# Shaping a minibinder against ribosomal protein bL9

The binder covers a surface of bL9, a protein of the bacterial large ribosomal subunit, where a helix bearing nonpolar and basic side chains runs beside several strands and loops. The binder has 65 residues and meets this surface mainly through its second helix.

Target sequence: MKVILAKNVANLGDIGAIKEVAEGFARNYLIPRGFAYMASENSVKQVEKIRLKYIEKKGRILQKAQALAQKISEMELNIARSAHDENKLFGSVGESEIAGALKEKGIELDRKQIELSTPIKELGIYEVKVKLHPEVTAALKVWVTPKE

Starting binder: SRRARIERRMRIVLADMREIQAKQEAVRNGPYSSDSDYVADYLEFQMALAKVQKGIVEGDMAALQ

In silico complex, binder last:
């Protein structure tokens, strides 16, 4: 019996895949639980068009994330802040400040994509992880320098 | 009966669509995360498949009349 997977199913396949399975497995497990739909000649044709479009879009999203990760890994982000005599900041540099500095360079990211466990409180050079995609994380070099 | 089977299929696909739609709303209205765009794309594909199935079941229901 042919079925179309309605979602990713472990040990069977990915969403949109057409699988040949035992009729009892399809009728008593997959279909009632919403894991698959019964395949027909019309539904298979429509699903293949949708699946191809989804695969292409998924590939473009991944490629754009990889390209952005490369750009970020090659840049050095400079943030000028006022500091005390011992290189301590009067405040801190957090995700919002880093996102703002990236925006000035033409890179728009949500502050939650920037992984900073604690705010930066001293002058220096820091490596900050940036999540661009579930499979793509970039390393951003951040220079916190004195403001005149 | 054939009608009962078709009506059951419609209930299943409509329930699936409601669940997917609720997840789509949760992604849109919830806090942004690193995989939000990936999850949104997956849910869009899942909804597209459910809509194809809904159209097939609607056709089968019309054929009973």
């Amino acid at each position: 019996m042919k079925v179309i997977l309605a979602k990713n199913v472990a040990n069977l396949g990915d969403i949109g895949a057409i699988k040949e399975v035992a009729e009892g497995f399809a009728r008593n497990y997959l279909i009632p639980r919403g894991f698959a739909y019964m395949a027909s000649e019309n539904s298979v044709k429509q699903v293949e068009k949708i699946r191809l479009k989804y695969i292409e879009k998924k590939g473009r999203i991944l490629q754009k994330a990889q390209a952005l990760a490369q750009k970020i890994s090659e840049m050095e982000l400079n943030i000028a802040r006022s500091a005390h005599d011992e290189n301590k900041l009067f405040g801190s540099v957090g995700e919002s400040e880093i996102a703002g500095a990236l925006k000035e360079k033409g890179i728009e990211l949500d502050r939650k994509q920037i992984e900073l466990s604690t705010p930066i409180k001293e002058l220096g050079i820091y490596e900050v992880k940036v999540k661009l995609h579930p499979e793509v994380t970039a390393a951003l070099k951040v220079w916190v320098t004195p403001k005149e | 009966s054939r009608r009962a089977r078709i009506e059951r299929r419609m209930r299943i696909v409509l329930a699936d669509m409601r669940e997917i739609q609720a997840k789509q709303e949760a992604v849109r209205n919830g806090p942004y995360s690193s995989d939000s765009d990936y999850v949104a794309d997956y849910l869009e594909f899942q909804m597209a498949l459910a809509k194809v199935q809904k159209g097939i079941v609607e056709g089968d229901m019309a054929a009973l009349q």

All structures and binding effects here are computed, not measured. Each step makes a substitution in the parent, the best design so far, which is replaced only when a variant improves on it. Residues belong to the binder unless assigned to the target.

## Step 1: Val52→His

Val52→His is predicted to leave an equally good binder. In the second helix, valine touches target Ser43 and Gln46, whereas histidine touches target Gln46 and Ile50. Nearby contacts also shift, apparently without net gain, and Val52 stays.

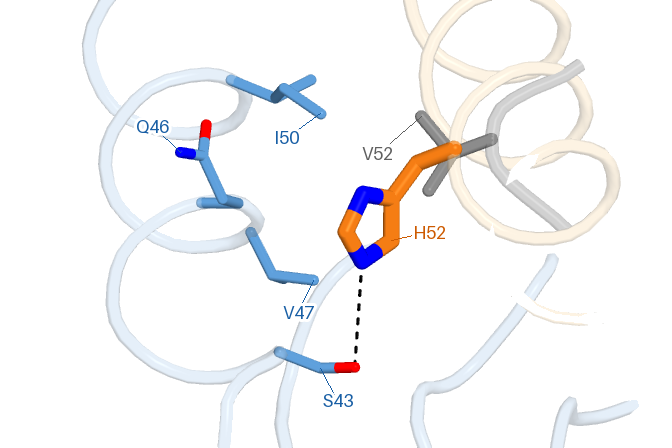
Val52→His beside target Ser43, Gln46, Val47 and Ile50, with the old side chain gray, the new one orange and target residues blue. Dashes in these pictures mark polar contacts in a single prediction; the description keeps to bonds found in a majority of the models.

## Step 2: Glu44→Ala

The modelled interaction between the target and the Glu44→Ala variant is essentially unaffected. Glutamate forms a salt bridge from the second helix to target Lys57, while alanine makes no lasting contact. The bridge seems to contribute little, as is common where water competes for charges. The parent is kept.

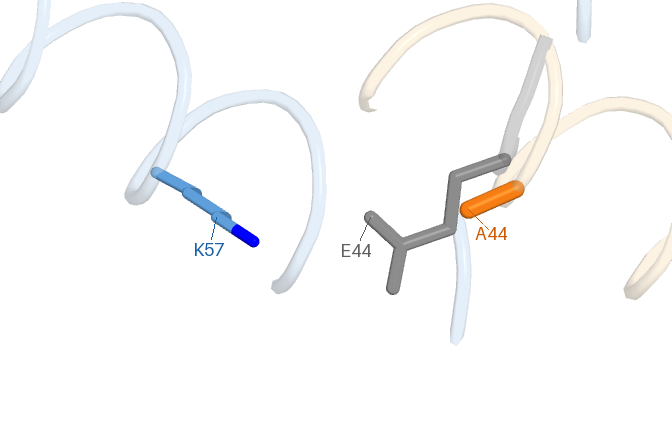
Glu44→Ala beside target Lys57.

## Step 3: Phe45→Ile

Phe45→Ile makes predicted binding weaker. The ring, midway along the second helix, lies against target Ile15, Gly16, Ile50, Arg51 and Tyr54. Isoleucine no longer reaches target Gly16 or Arg51, suggesting that nonpolar character cannot replace the breadth of a ring. Phe45 stays.

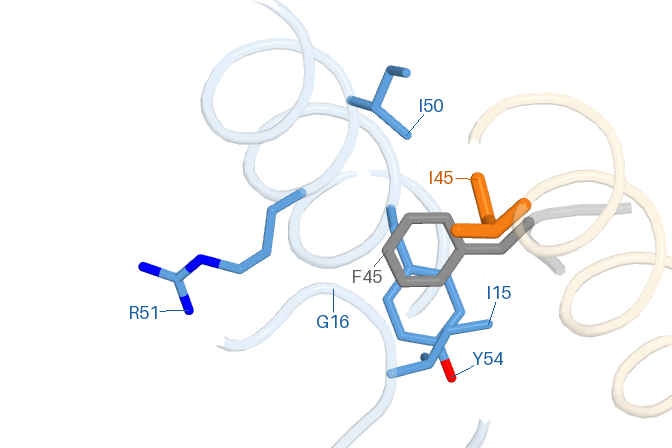
Phe45→Ile among target Ile15, Gly16, Ile50, Arg51 and Tyr54.

## Step 4: Gln53→Phe

The Gln53→Phe variant's computed grip on the target is far tighter than before. Glutamine, further along the second helix, meets only target Tyr37. Phenylalanine also reaches target Ile4 and Ala6, probably burying a nonpolar patch that an amide covers poorly.

Elsewhere, Asp16 gains a salt bridge to target Lys7, while Asp41 loses its bridge to target Lys57 and Tyr42 its hydrogen bond to the backbone of target Asn8. This variant becomes the parent.

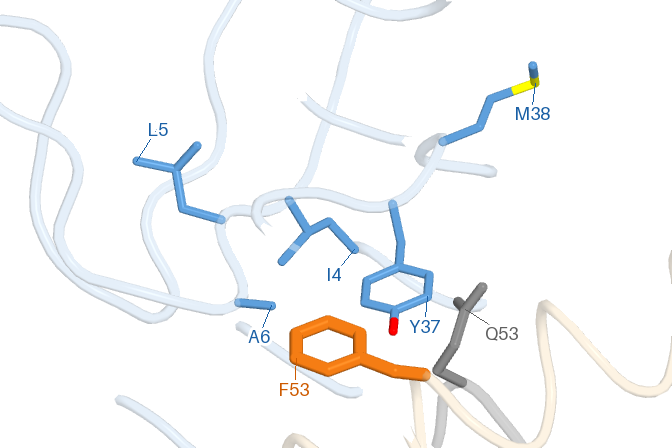
Gln53→Phe with target Ile4, Leu5, Ala6, Tyr37 and Met38.

## Step 5: Leu49→Gly

Leu49→Gly is expected to leave a weaker binder. Leucine nestles among target Ile15, Gly16, Val47 and Ile50, whereas glycine only grazes the last of these. The substitution probably opens a cavity, and glycine may also destabilize the second helix. Leu49 is retained.

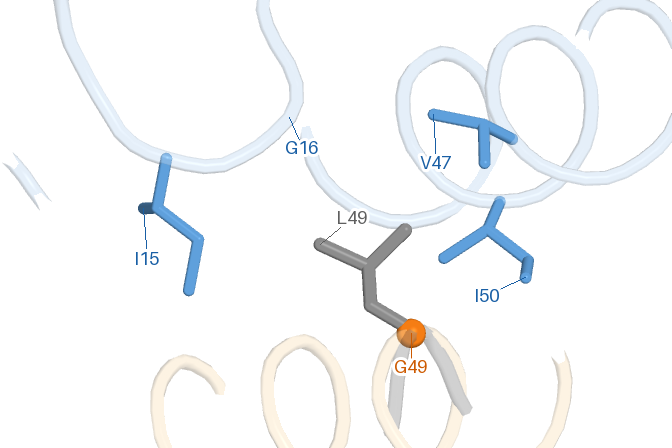
Leu49→Gly among target Ile15, Gly16, Val47 and Ile50.

## Step 6: Tyr32→Pro

The predicted interaction between the target and the Tyr32→Pro variant is much the same. From the loop between the binder's helices, tyrosine merely brushes target Asp110 and Gln113, and proline brushes only the former. The position appears peripheral, and the parent stands.

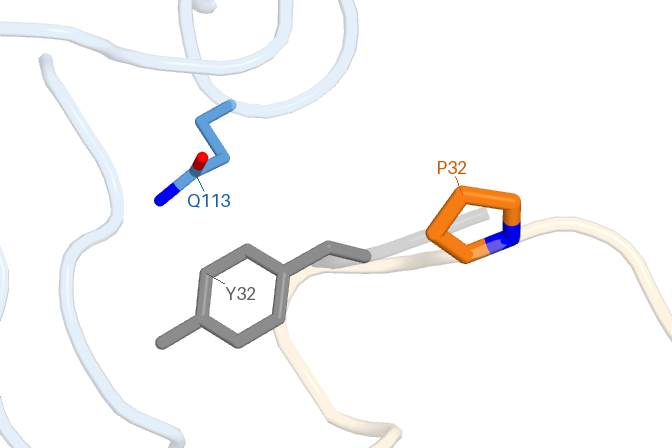
Tyr32→Pro near target Gln113.

## Step 7: Tyr38→Asp

Tyr38→Asp makes modelled binding stronger. Near the start of the second helix, tyrosine rests against target Pro134. Aspartate instead contacts target His133 and forms a hydrogen bond with it. A short hydrogen-bond acceptor seems to suit this site better than a bulky ring, and Asp38 joins Phe53 in the parent.

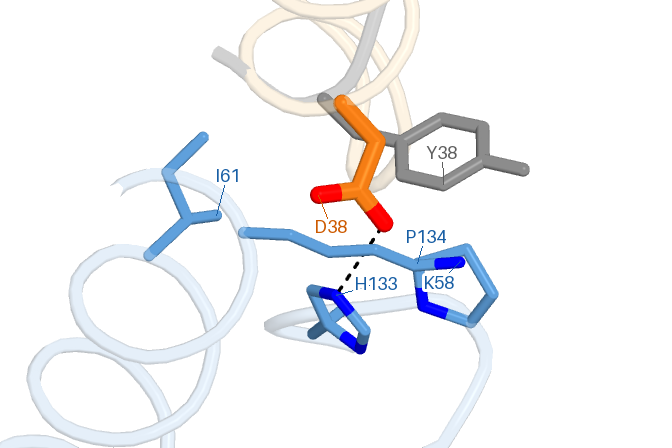
Tyr38→Asp with target Lys58, Ile61, His133 and Pro134.

## Step 8: Phe45→Val

The Phe45→Val variant's predicted grip is far looser than before. In this parent the ring spans Ile50, Arg51 and Tyr54 on the target helix, but valine reaches only the tyrosine. Ser34 and Asp35 also lose contacts. Valine is smaller than isoleucine, so the heavier penalty fits a need to cover a broad surface. Phe45 remains.

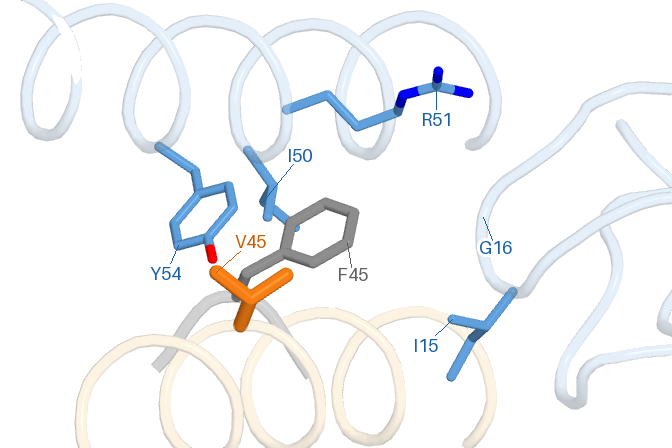
Phe45→Val with target Ile15, Gly16, Ile50, Arg51 and Tyr54.

## Step 9: Tyr42→Ile

Tyr42→Ile is computed to leave a weaker binder. Tyrosine extends from the second helix to target Ile15 and Tyr54, while isoleucine only skims the latter. The long aromatic side chain probably helps span the gap between the target's loop and helix, and it is kept.

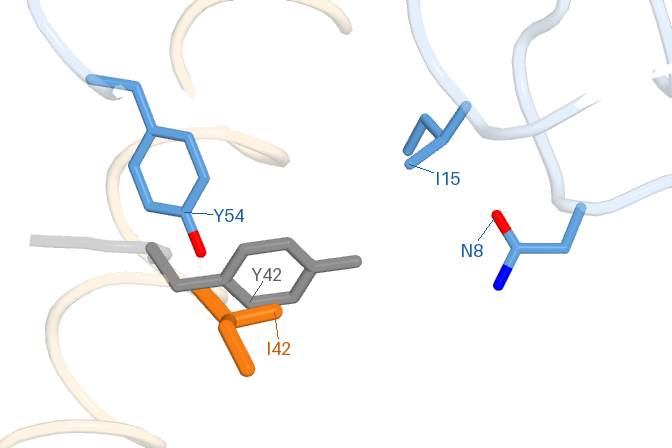
Tyr42→Ile beside target Asn8, Ile15 and Tyr54.

## Step 10: Leu49→Phe

The modelled interaction between the target and the Leu49→Phe variant suffers greatly. Phenylalanine keeps leucine's contacts with target Ile15, Val47 and Ile50 and adds target Gly16, but the distant Ser34 and Asp35 lose their hold on target Lys131, His133 and Pro134. The ring may overfill its space and lever the binder out of position. Leu49 stays.

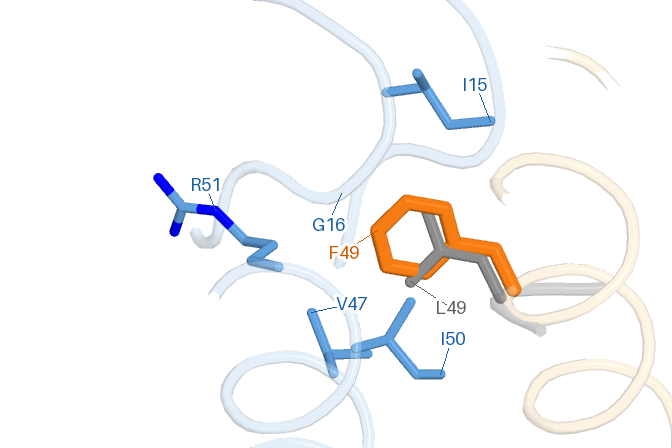
Leu49→Phe among target Ile15, Gly16, Val47, Ile50 and Arg51.

## Step 11: Val57→Phe

Val57→Phe makes no appreciable difference to predicted binding. Late in the second helix, either side chain leans on target Tyr37. The larger one finds no new partner, which may be why it adds nothing. The parent is unchanged.

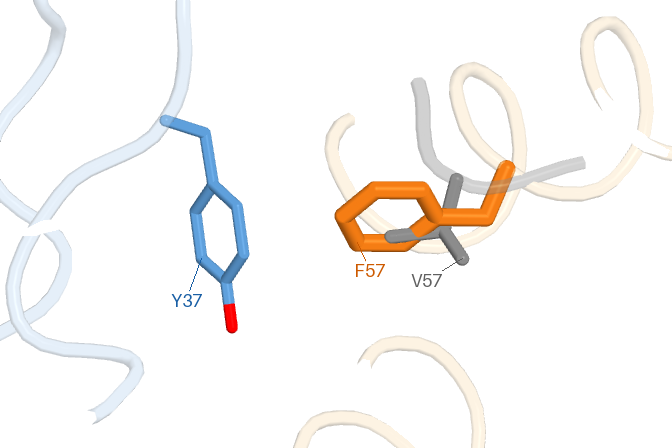
Val57→Phe beside target Tyr37.

## Step 12: Gln46→Trp

The Gln46→Trp variant's expected grip is about as tight as before. In the middle of the second helix, tryptophan turns glutamine's glancing contact with target Ile15 into a fuller one. The contacts do not explain why this brings no benefit. Gln46 is retained.

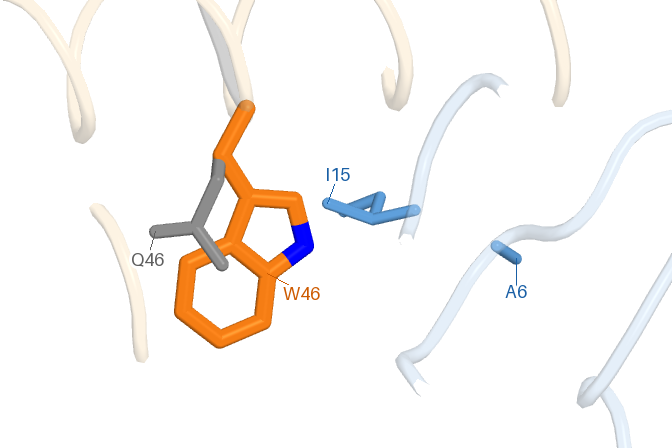
Gln46→Trp near target Ala6 and Ile15.

## Step 13: Asp41→Lys

Asp41→Lys is predicted to leave a comparable binder. Aspartate, in the second helix, contacts target Tyr54, Lys57 and Ile61 and hydrogen-bonds to the backbone of target Lys58. Lysine keeps only target Lys57 and Ile61, bringing like charges together. Tolerance of this reversal suggests that the negative charge offers little net benefit. The parent stands.

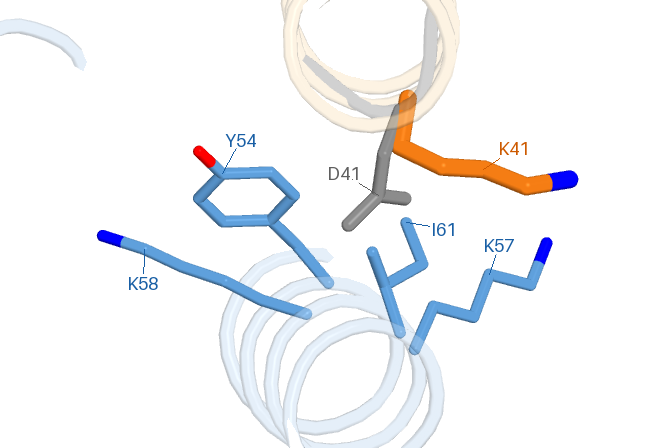
Asp41→Lys with target Tyr54, Lys57, Lys58 and Ile61.

## Step 14: Leu49→Ile

The computed interaction between the target and the Leu49→Ile variant suffers. Both isomers touch target Ile15, Val47 and Ile50, though Ser34, Asp35 and Asp37 lose contacts as others form elsewhere. Taken with glycine and phenylalanine, isoleucine suggests that this site selects for shape as well as size. Leu49 is kept.

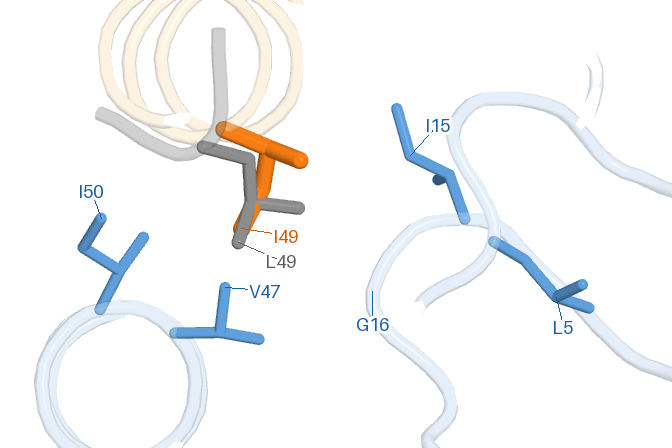
Leu49→Ile among target Leu5, Ile15, Gly16, Val47 and Ile50.

## Step 15: Phe45→Tyr

Phe45→Tyr makes modelled binding essentially no different. The ring still covers target Ile50, Arg51 and Tyr54, and its hydroxyl adds a hydrogen bond to the backbone of target Ile15. That bond may only repay the cost of taking the hydroxyl out of water. The parent keeps Phe45.

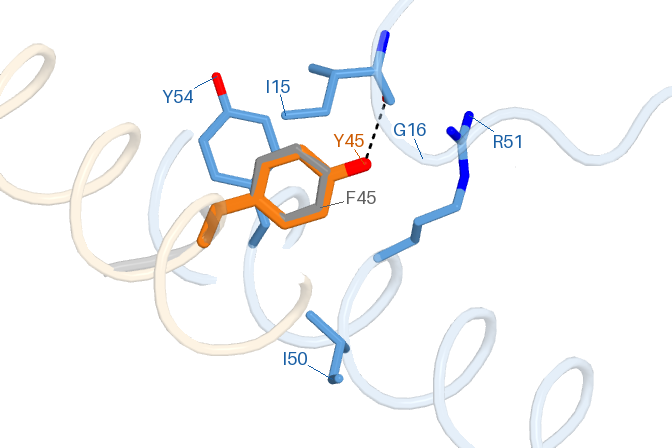
Phe45→Tyr beside target Ile15, Gly16, Ile50, Arg51 and Tyr54.

## Step 16: Asp41→Ala

The Asp41→Ala variant's predicted grip is tighter than before. Alanine stays against target Tyr54 and Lys57 but gives up target Ile61 and the backbone hydrogen bond, so contacts alone do not explain the gain. Alanine favors helices, and it may avoid a cost of partly burying charge that both aspartate and lysine would pay. Ala41 is carried forward.

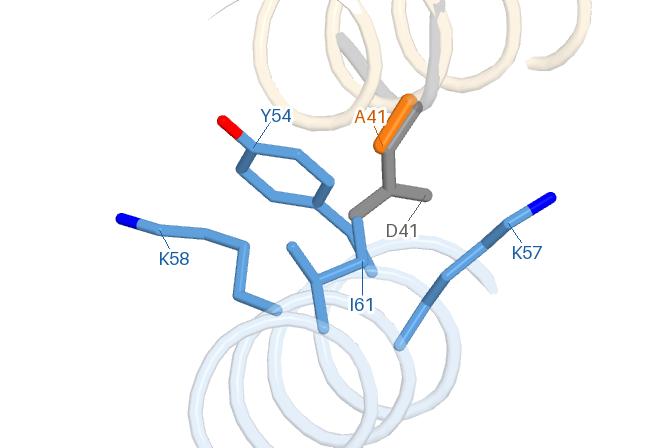
Asp41→Ala beside target Tyr54, Lys57, Lys58 and Ile61.

## Step 17: Asp35→Glu

The interaction between the target and the Asp35→Glu variant is expected to be about the same. At the start of the second helix, both acids rest on target Pro134, and the extra methylene reaches nothing new. Asp35 stays.

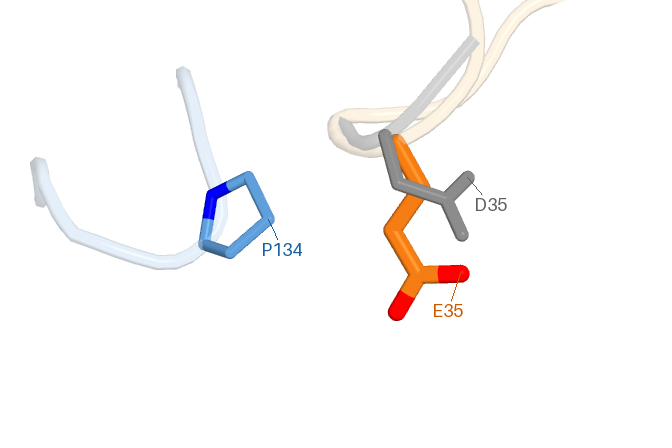
Asp35→Glu near target Pro134.

## The resulting design

The best design overall is Tyr38→Asp/Asp41→Ala/Gln53→Phe. It is predicted to bind far more strongly than the starting binder, and its interface is modelled with confidence.

Final binder: SRRARIERRMRIVLADMREIQAKQEAVRNGPYSSDSDDVAAYLEFQMALAKVFKGIVEGDMAALQ

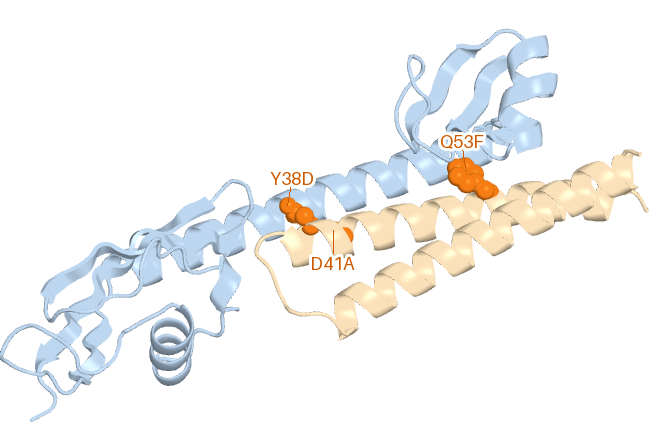
The final complex, with the target pale blue, the binder pale orange and the substituted side chains Asp38, Ala41 and Phe53 as orange spheres.

## What this target wants from a binder

The predictions favor a well-fitted nonpolar stripe along the binder's second helix. Tyr42 spans target Ile15 and Tyr54, and phenylalanine or tyrosine at position 45 covers target Ile50, Arg51 and Tyr54. Leucine at 49 fits among target Ile15, Val47 and Ile50, while phenylalanine at 53 covers target Ile4, Ala6 and Tyr37. Earlier in the helix, they favor a short hydrogen-bonding aspartate at 38, facing target His133, and a small, uncharged alanine at 41.

They disfavor replacing the rings at 42 or 45 with β-branched side chains, and emptying, enlarging or rebranching position 49. The substitutions tried at 32, 35, 44, 46, 52 and 57 change little. On this surface, predicted affinity appears to depend more on the fit of the central side chains than on added bulk or salt bridges to target Lys57.